Single substitutions in a minibinder against Corynebacterium biotin carboxyl carrier protein

Target sequence: MGKNIAEQKHKEECDKVKTMFICAPFAGIVHYHVSPGQKIATGELVASVEAVKLEAPLVAPGPGVVAVVHYEDHVDVSGGDKLLELKEAE

Starting binder sequence (67 residues): SYVYIIKYRKNGKTYIFKIRREKGTYNVMISLYEEDGEEPILTQNLRIKDEKELMEIIDAMIESILN

In silico complex, binder last:
Amino acid sequence: MGKNIAEQKHKEECDKVKTMFICAPFAGIVHYHVSPGQKIATGELVASVEAVKLEAPLVAPGPGVVAVVHYEDHVDVSGGDKLLELKEAE
Amino acid sequence: SYVYIIKYRKNGKTYIFKIRREKGTYNVMISLYEEDGEEPILTQNLRIKDEKELMEIIDAMIESILN
């Protein structure tokens, strides 16, 4: 009974870690420049989305670590699709 | 930082692009809202070359997400 209190408090602190999402601004082909587990800095290029006349370089909004890469490299994505999840570093 | 607003209207609905640009950088944050929305539909962090490219990206977002 008493041991579970300590585990619950650790879980609550971990739940305060912010997730940053990188989404496609428009439909196109995704190009990833990072991999799961990679440490990233604010403003670092993490992905791009290539359309016929336009390519959007997507950058990290803050320092963190790449947690999830949602698609294979060089596949078609739609506007609004989640491409990456980053865990914010303090 | 520098903040400005672009409004887009279609079929009686208004959408708001709030653009934040940090002084001395080419990194921008674009937040897209429905006019009466409290939370953005979408937030983007991009590296742009100039204002022309930013407008081209906004136009592409409109076509892909709103149209």
């Amino acid at each position: 009974m008493g041991k579970n209190i300590a585990e619950q408090k650790h879980k609550e602190e971990c739940d305060k870690v912010k997730t940053m999402f990188i989404c496609a601004p428009f439909a196109g082909i995704v190009h990833y420049h990072v991999s799961p587990g990679q440490k990233i800095a604010t403003g670092e290029l993490v992905a791009s989305v290539e359309a016929v006349k336009l390519e959007a370089p997507l950058v990290a909004p803050g320092p963190g670590v790449v947690a999830v890469v949602h698609y294979e490299d060089h596949v078609d994505v739609s506007g609004g699709d989640k491409l990456l999840e980053l865990k914010e570093a303090e | 930082s520098y903040v400005y607003i672009i409004k887009y209207r279609k079929n009686g609905k208004t959408y708001i692009f709030k653009i934040r640009r940090e002084k001395g950088t080419y990194n921008v944050m674009i937040s897209l809202y429905e006019e009466d929305g409290e939370e953005p539909i979408l937030t983007q962090n991009l590296r742009i070359k100039d204002e022309k490219e930013l407008m081209e990206i906004i136009d592409a977002m409109i076509e892909s997400i709103l149209n």

The site on the biotin carboxyl carrier protein comprised a strand running from Leu54 to Val59, the segment from Cys23 to Ala27, and nearby loop residues including Gly43, Pro61 and Gly79. Strand 4 of the starting binder paired with the target strand through backbone hydrogen bonds, while binder helix 1 lay against target Pro25, Phe26, Leu54 and Gly79.

All structures and binding effects described here were predicted by computation, and none was measured. Each mutant carried one substitution in the binder and was compared with the template, meaning the best design up to that point.

(1) In essence, L46A sharply reduced predicted binding. In the template, binder Leu46 on strand 4 rested against target Leu58. With alanine, the binder could not be placed reliably on the target, so no new contacts could be assigned. A methyl group was probably too small to fill this hydrophobic position.

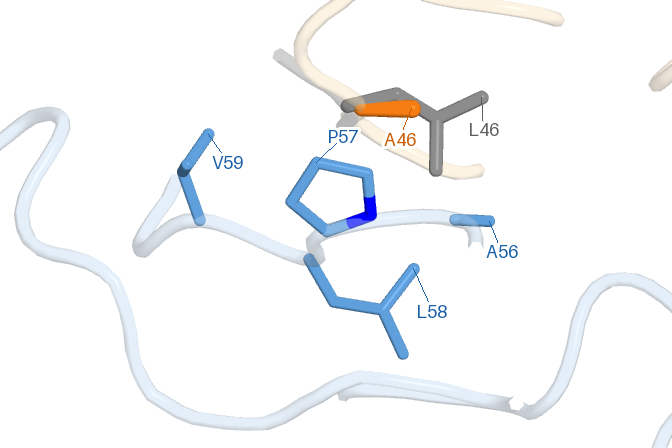
L46A with target Ala56, Pro57, Leu58 and Val59; close-ups show the old side chain in gray, the new one in orange and target residues in blue. Only one of the repeated predictions is pictured each time, with dashes for its possible hydrogen bonds; the text goes by what most predictions agree on, which may be fewer bonds.

(2) The outcome of M61I for engagement of the target was a predicted loss. Binder Met61 on helix 1 had contacted target Pro25, and the mutant gave no dependable binding arrangement. The flexible, unbranched methionine may have fitted against the proline ring in a way that β-branched isoleucine could not.

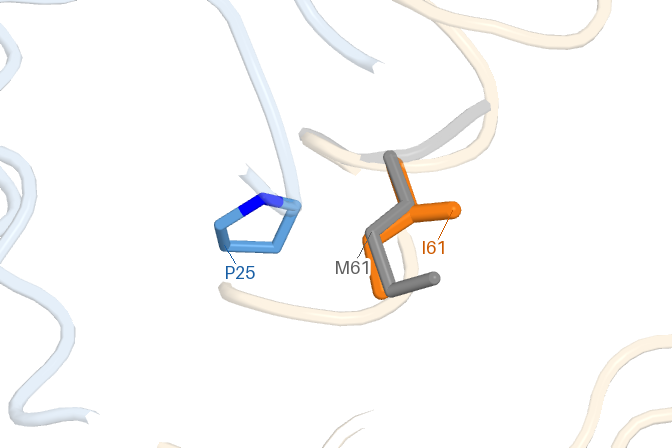
M61I beside target Pro25.

(3) With S64W, the binder was predicted to rank below the template. Binder Ser64 on helix 1 had touched target Phe26 and hydrogen-bonded to the backbone of target Ala27 and Gly79. Tryptophan lay against these residues and kept the bond to Gly79, but not that to Ala27. The binder shifted and its Ile65 left target Gly79, suggesting that the indole was hard to accommodate.

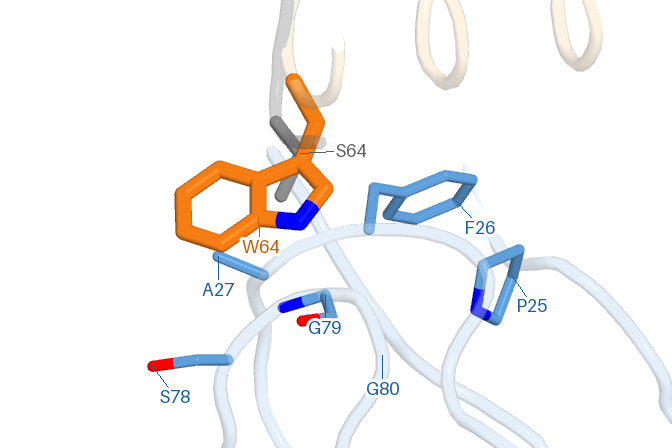
S64W among target Pro25, Phe26, Ala27 and Gly79.

(4) L42D left predicted binding essentially as it was. Leucine and aspartate alike only grazed target Cys23 from strand 4. The binder shifted, bringing its Ile57 against target Ala56, while its Leu46 left target Leu58 and its Ser64 lost the hydrogen bonds to target Ala27 and Gly79. The contacts did not explain why these losses were tolerated. The template was kept.

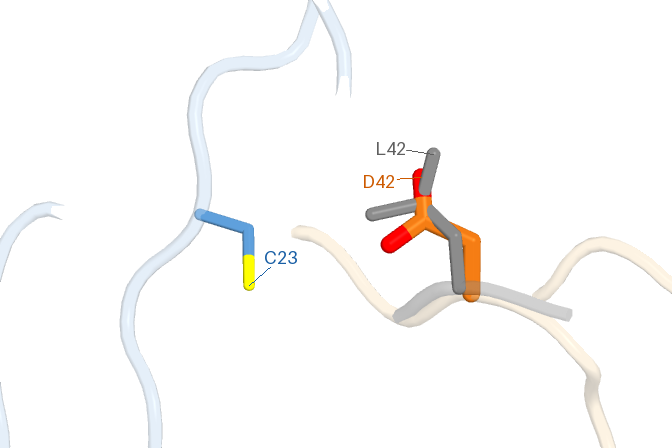
L42D beside target Cys23.

(5) The computed outcome of E56I was no appreciable change in target engagement. Binder Glu56 on helix 1 had scarcely reached target Leu54, whereas isoleucine packed against it, with a shift in the binder's position. The added hydrophobic contact brought no evident benefit, and the substitution was not retained.

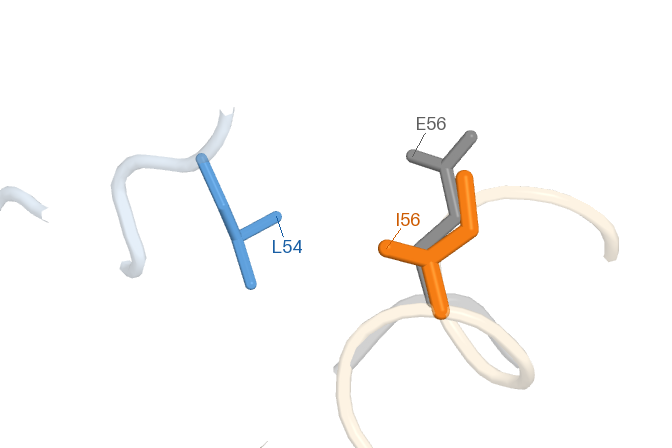
E56I beside target Leu54.

(6) With S31Y, the binder ranked above the template in predicted binding. Neither serine nor tyrosine at this strand 3 position made a persistent target contact, although binder Glu56 now packed against target Leu54. The effect may have been indirect, perhaps through packing within the binder. This mutant became the template.

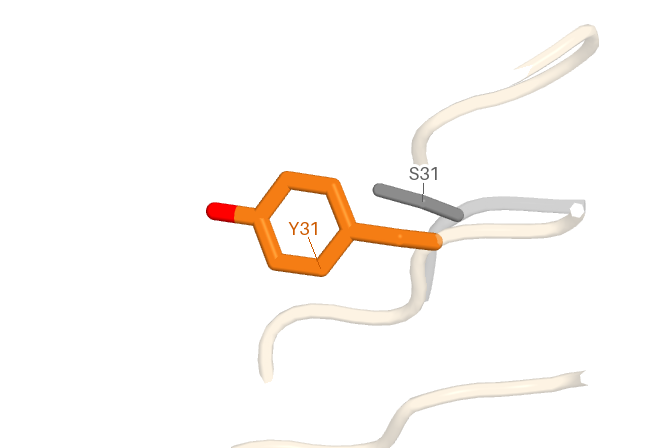
S31Y, with no target residue near enough to be drawn.

(7) The basic effect of S64M was to weaken predicted binding greatly. Methionine touched target Phe26 and Gly79 but lacked serine's hydrogen bonds to the target backbone. Binder Glu56, Ile57 and Ile65 also lost contact with target Leu54, Phe26 and Gly79, respectively. A longer side chain without a hydroxyl appeared to disturb the seating of helix 1.

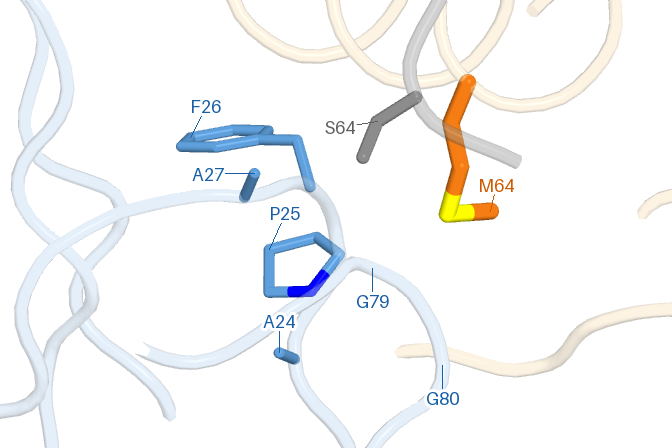
S64M among target Pro25, Phe26, Ala27 and Gly79.

(8) For N45G, the modelled outcome was little change in target engagement. Glycine preserved the backbone hydrogen bond from strand 4 to target Val59 but gave up asparagine's packing against target Val59 and Pro61. As the binder moved, its Met29 reached target Pro61, possibly compensating, while its Gln44 and Glu56 parted from target Pro25 and Leu54, respectively. The asparagine side chain seemed dispensable, but the template stayed unchanged.

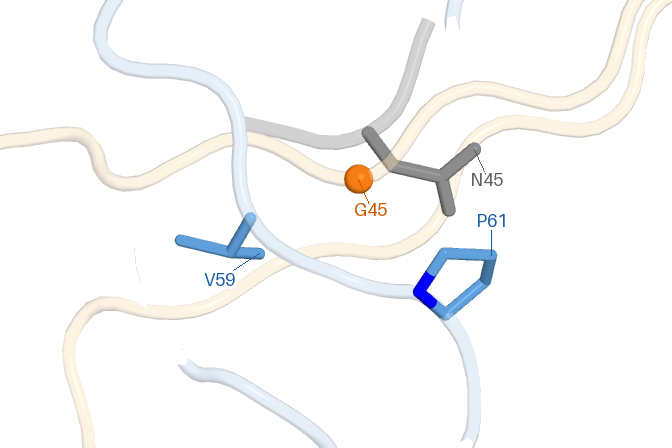
N45G beside target Val59 and Pro61.

(9) With M61Y, the binder was expected to rank far below the template. Where binder Met61 had met target Pro25, tyrosine yielded no trustworthy model of the complex. Together with M61I, this suggested that the position needed a slender, adaptable side chain and that hydrophobic bulk alone was insufficient.

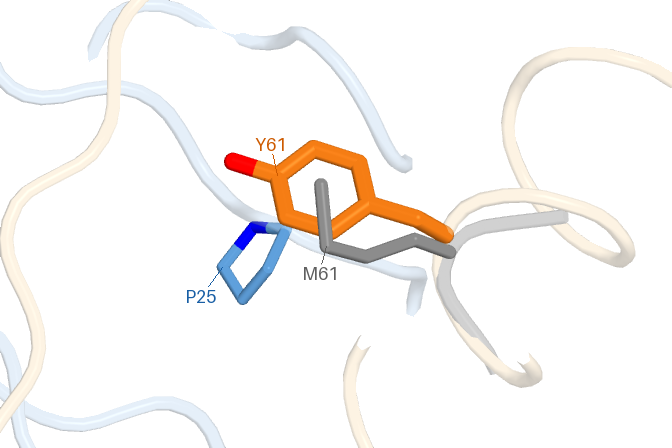
M61Y beside target Pro25.

(10) Put simply, D50S boosted predicted binding. This binder loop position had no lasting contact with the target before or after, so the contacts did not explain the gain. Removing a negative charge or altering the loop's conformational preferences might have contributed. The substitution joined S31Y in the template.

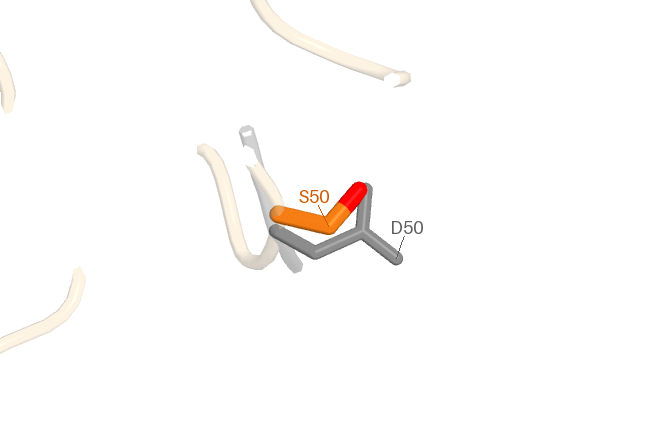
D50S, with no target residue near enough to be drawn.

(11) The predicted outcome of L42V was no real change in target engagement. The marginal contact of binder Leu42 with target Cys23 disappeared with valine, as did a contact in this template between binder Ile65 and target Pro25. As with L42D, the position appeared peripheral. Leucine was retained.

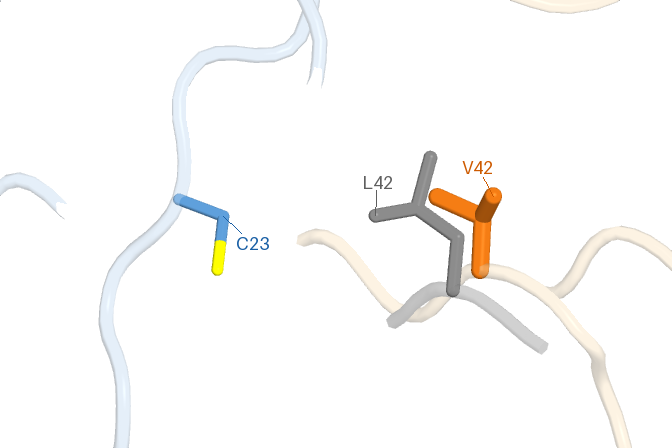
L42V beside target Cys23.

(12) With L46A, now combined with S31Y and D50S, the binder ranked far below the template in predicted binding. Replacing the leucine that contacted target Leu58 again left no reliable docked structure. The gains elsewhere had apparently not relieved the need for a larger nonpolar side chain here.

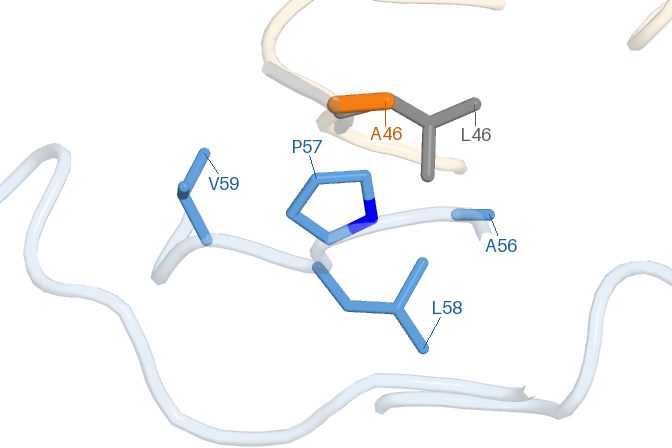
L46A with target Ala56, Pro57, Leu58 and Val59.

(13) The net effect of A60V was to reduce predicted binding. Binder Ala60 on helix 1 had touched target Phe26; valine also reached target Leu54, and binder Ile57 met target Ala56. However, binder Ser64 lost its hydrogen bond to target Gly79, and binder Ile65 left target Pro25. The extra bulk may have added packing at the expense of the fit farther along the helix.

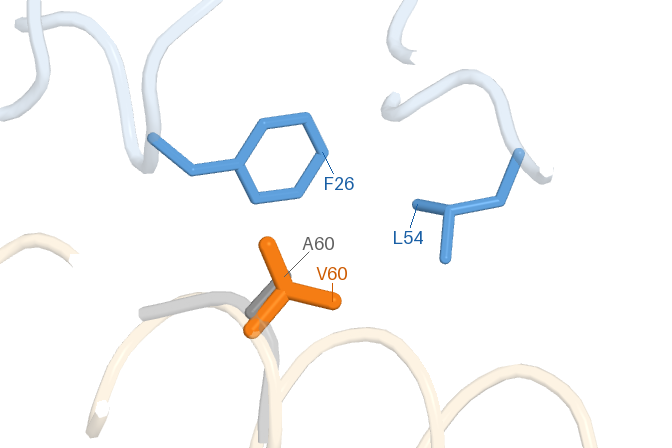
A60V beside target Phe26 and Leu54.

(14) The outcome of N45D for target engagement was a large predicted loss. Aspartate kept asparagine's backbone hydrogen bond to target Val59 and its packing against target Val59 and Pro61, but binder Leu46 and Arg47 no longer packed against target Leu58 and Pro57, respectively. A carboxylate is costly to remove from water and probably suited this nonpolar patch poorly.

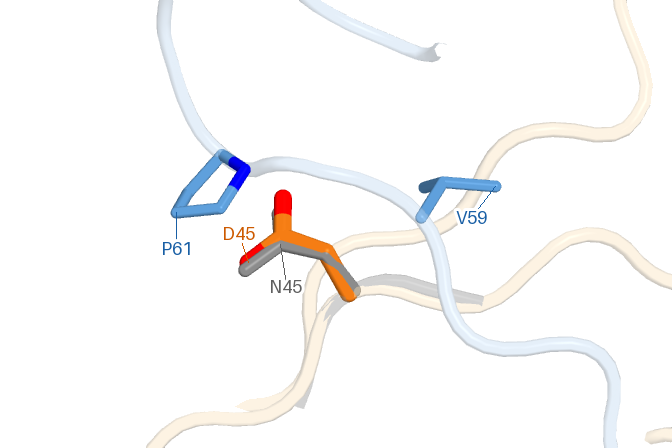
N45D beside target Val59 and Pro61.

(15) With N45V, the binder was computed to rank far below the template. Valine preserved the contacts with target Val59 and Pro61, and only the packing of binder Gln44 against target Pro25 was lost, which hardly explained so large an effect. Since glycine had been tolerated, branching close to the paired backbone may have been the difficulty.

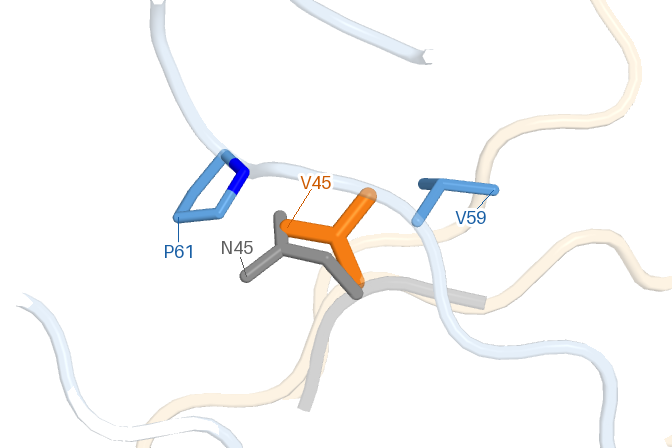
N45V beside target Val59 and Pro61.

(16) In short, Q44F strengthened predicted binding. Binder Gln44 on strand 4 had hydrogen-bonded to the backbone of target Cys23 and touched target Pro25. Phenylalanine gave up that bond and lay across target Cys23, Ala24 and Pro25. Binder Leu42 gained contact with target Gly80, and binder Leu46 with target Pro25, which binder Ile65 left. Broader nonpolar packing probably outweighed the lost bond, and the substitution was carried forward.

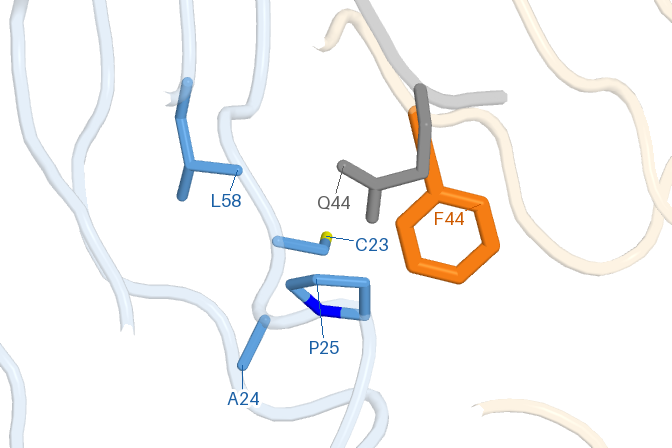
Q44F with target Cys23, Ala24, Pro25 and Leu58.

(17) The modelled outcome of L46V was essentially unchanged target engagement. Valine kept leucine's contact with target Leu58 but not that with target Pro25, and binder Glu56 came against target Leu54. Unlike alanine in the earlier templates, valine seemed large enough for the position. It offered no advantage and was not adopted.

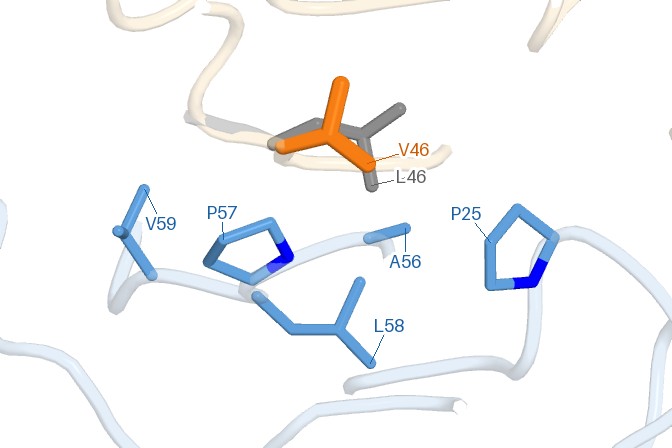
L46V with target Pro25 and the stretch from Ala56 to Val59.

(18) Overall, S64A strongly reduced predicted binding. Alanine still touched target Phe26 but could not form serine's hydrogen bonds to target Ala27 and Gly79. Binder Leu42 and Leu46 also lost contact with target Gly80 and Pro25, respectively. Small size alone was therefore insufficient, which pointed to a role for the hydroxyl.

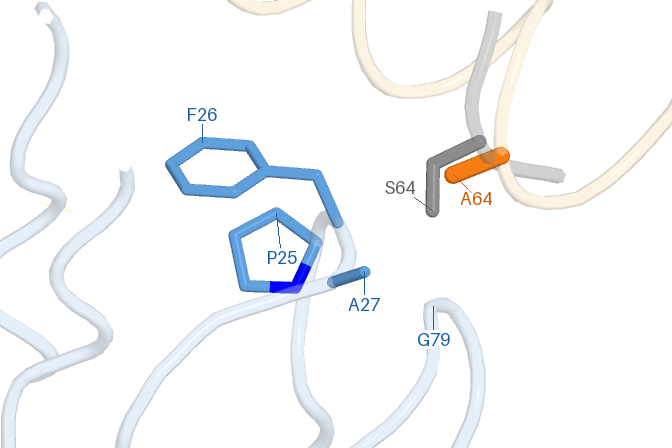
S64A among target Pro25, Phe26, Ala27 and Gly79.

The best design was mutant 16, which combined S31Y, Q44F and D50S. It was predicted to bind far better than the starting design, and its interface was modelled with confidence.

Final binder sequence: SYVYIIKYRKNGKTYIFKIRREKGTYNVMIYLYEEDGEEPILTFNLRIKSEKELMEIIDAMIESILN

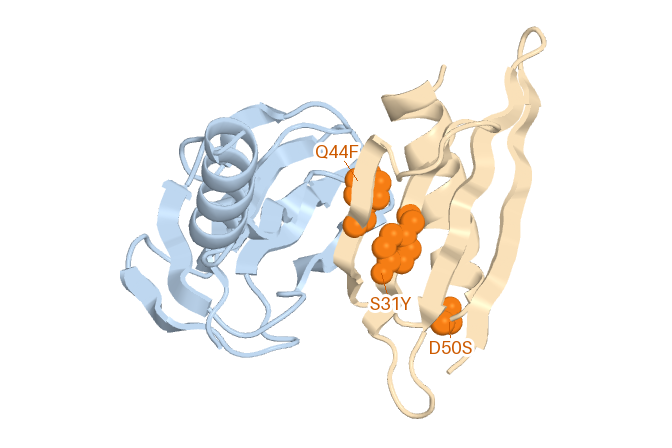
The final complex, with the target in pale blue, the binder in pale orange and the side chains changed by S31Y, Q44F and D50S as orange spheres.

Taken together, the predictions favored a binder strand whose backbone paired with target Val59 and Pro57 through positions 45 and 47, with binder Arg47 also hydrogen-bonding to target Gly43. On that strand they preferred phenylalanine at position 44, covering target Cys23 to Pro25, and leucine or valine at position 46, against target Leu58. Position 45 accepted asparagine or glycine. Aspartate or valine there, and alanine at position 46, were strongly disfavored.

On the binder helix, the favored arrangement placed hydrophobic Ile57 and small Ala60 against target Phe26, flexible Met61 against target Pro25, and the Ser64 hydroxyl within reach of the backbone of target Ala27 and Gly79. The predictions argued against added bulk at position 60, branched or aromatic replacements at 61, and larger or hydroxyl-free side chains at 64. Binder positions 42 and 56 tolerated the substitutions tried, while binder Tyr31 and Ser50 were favored despite making no steady contact with the target.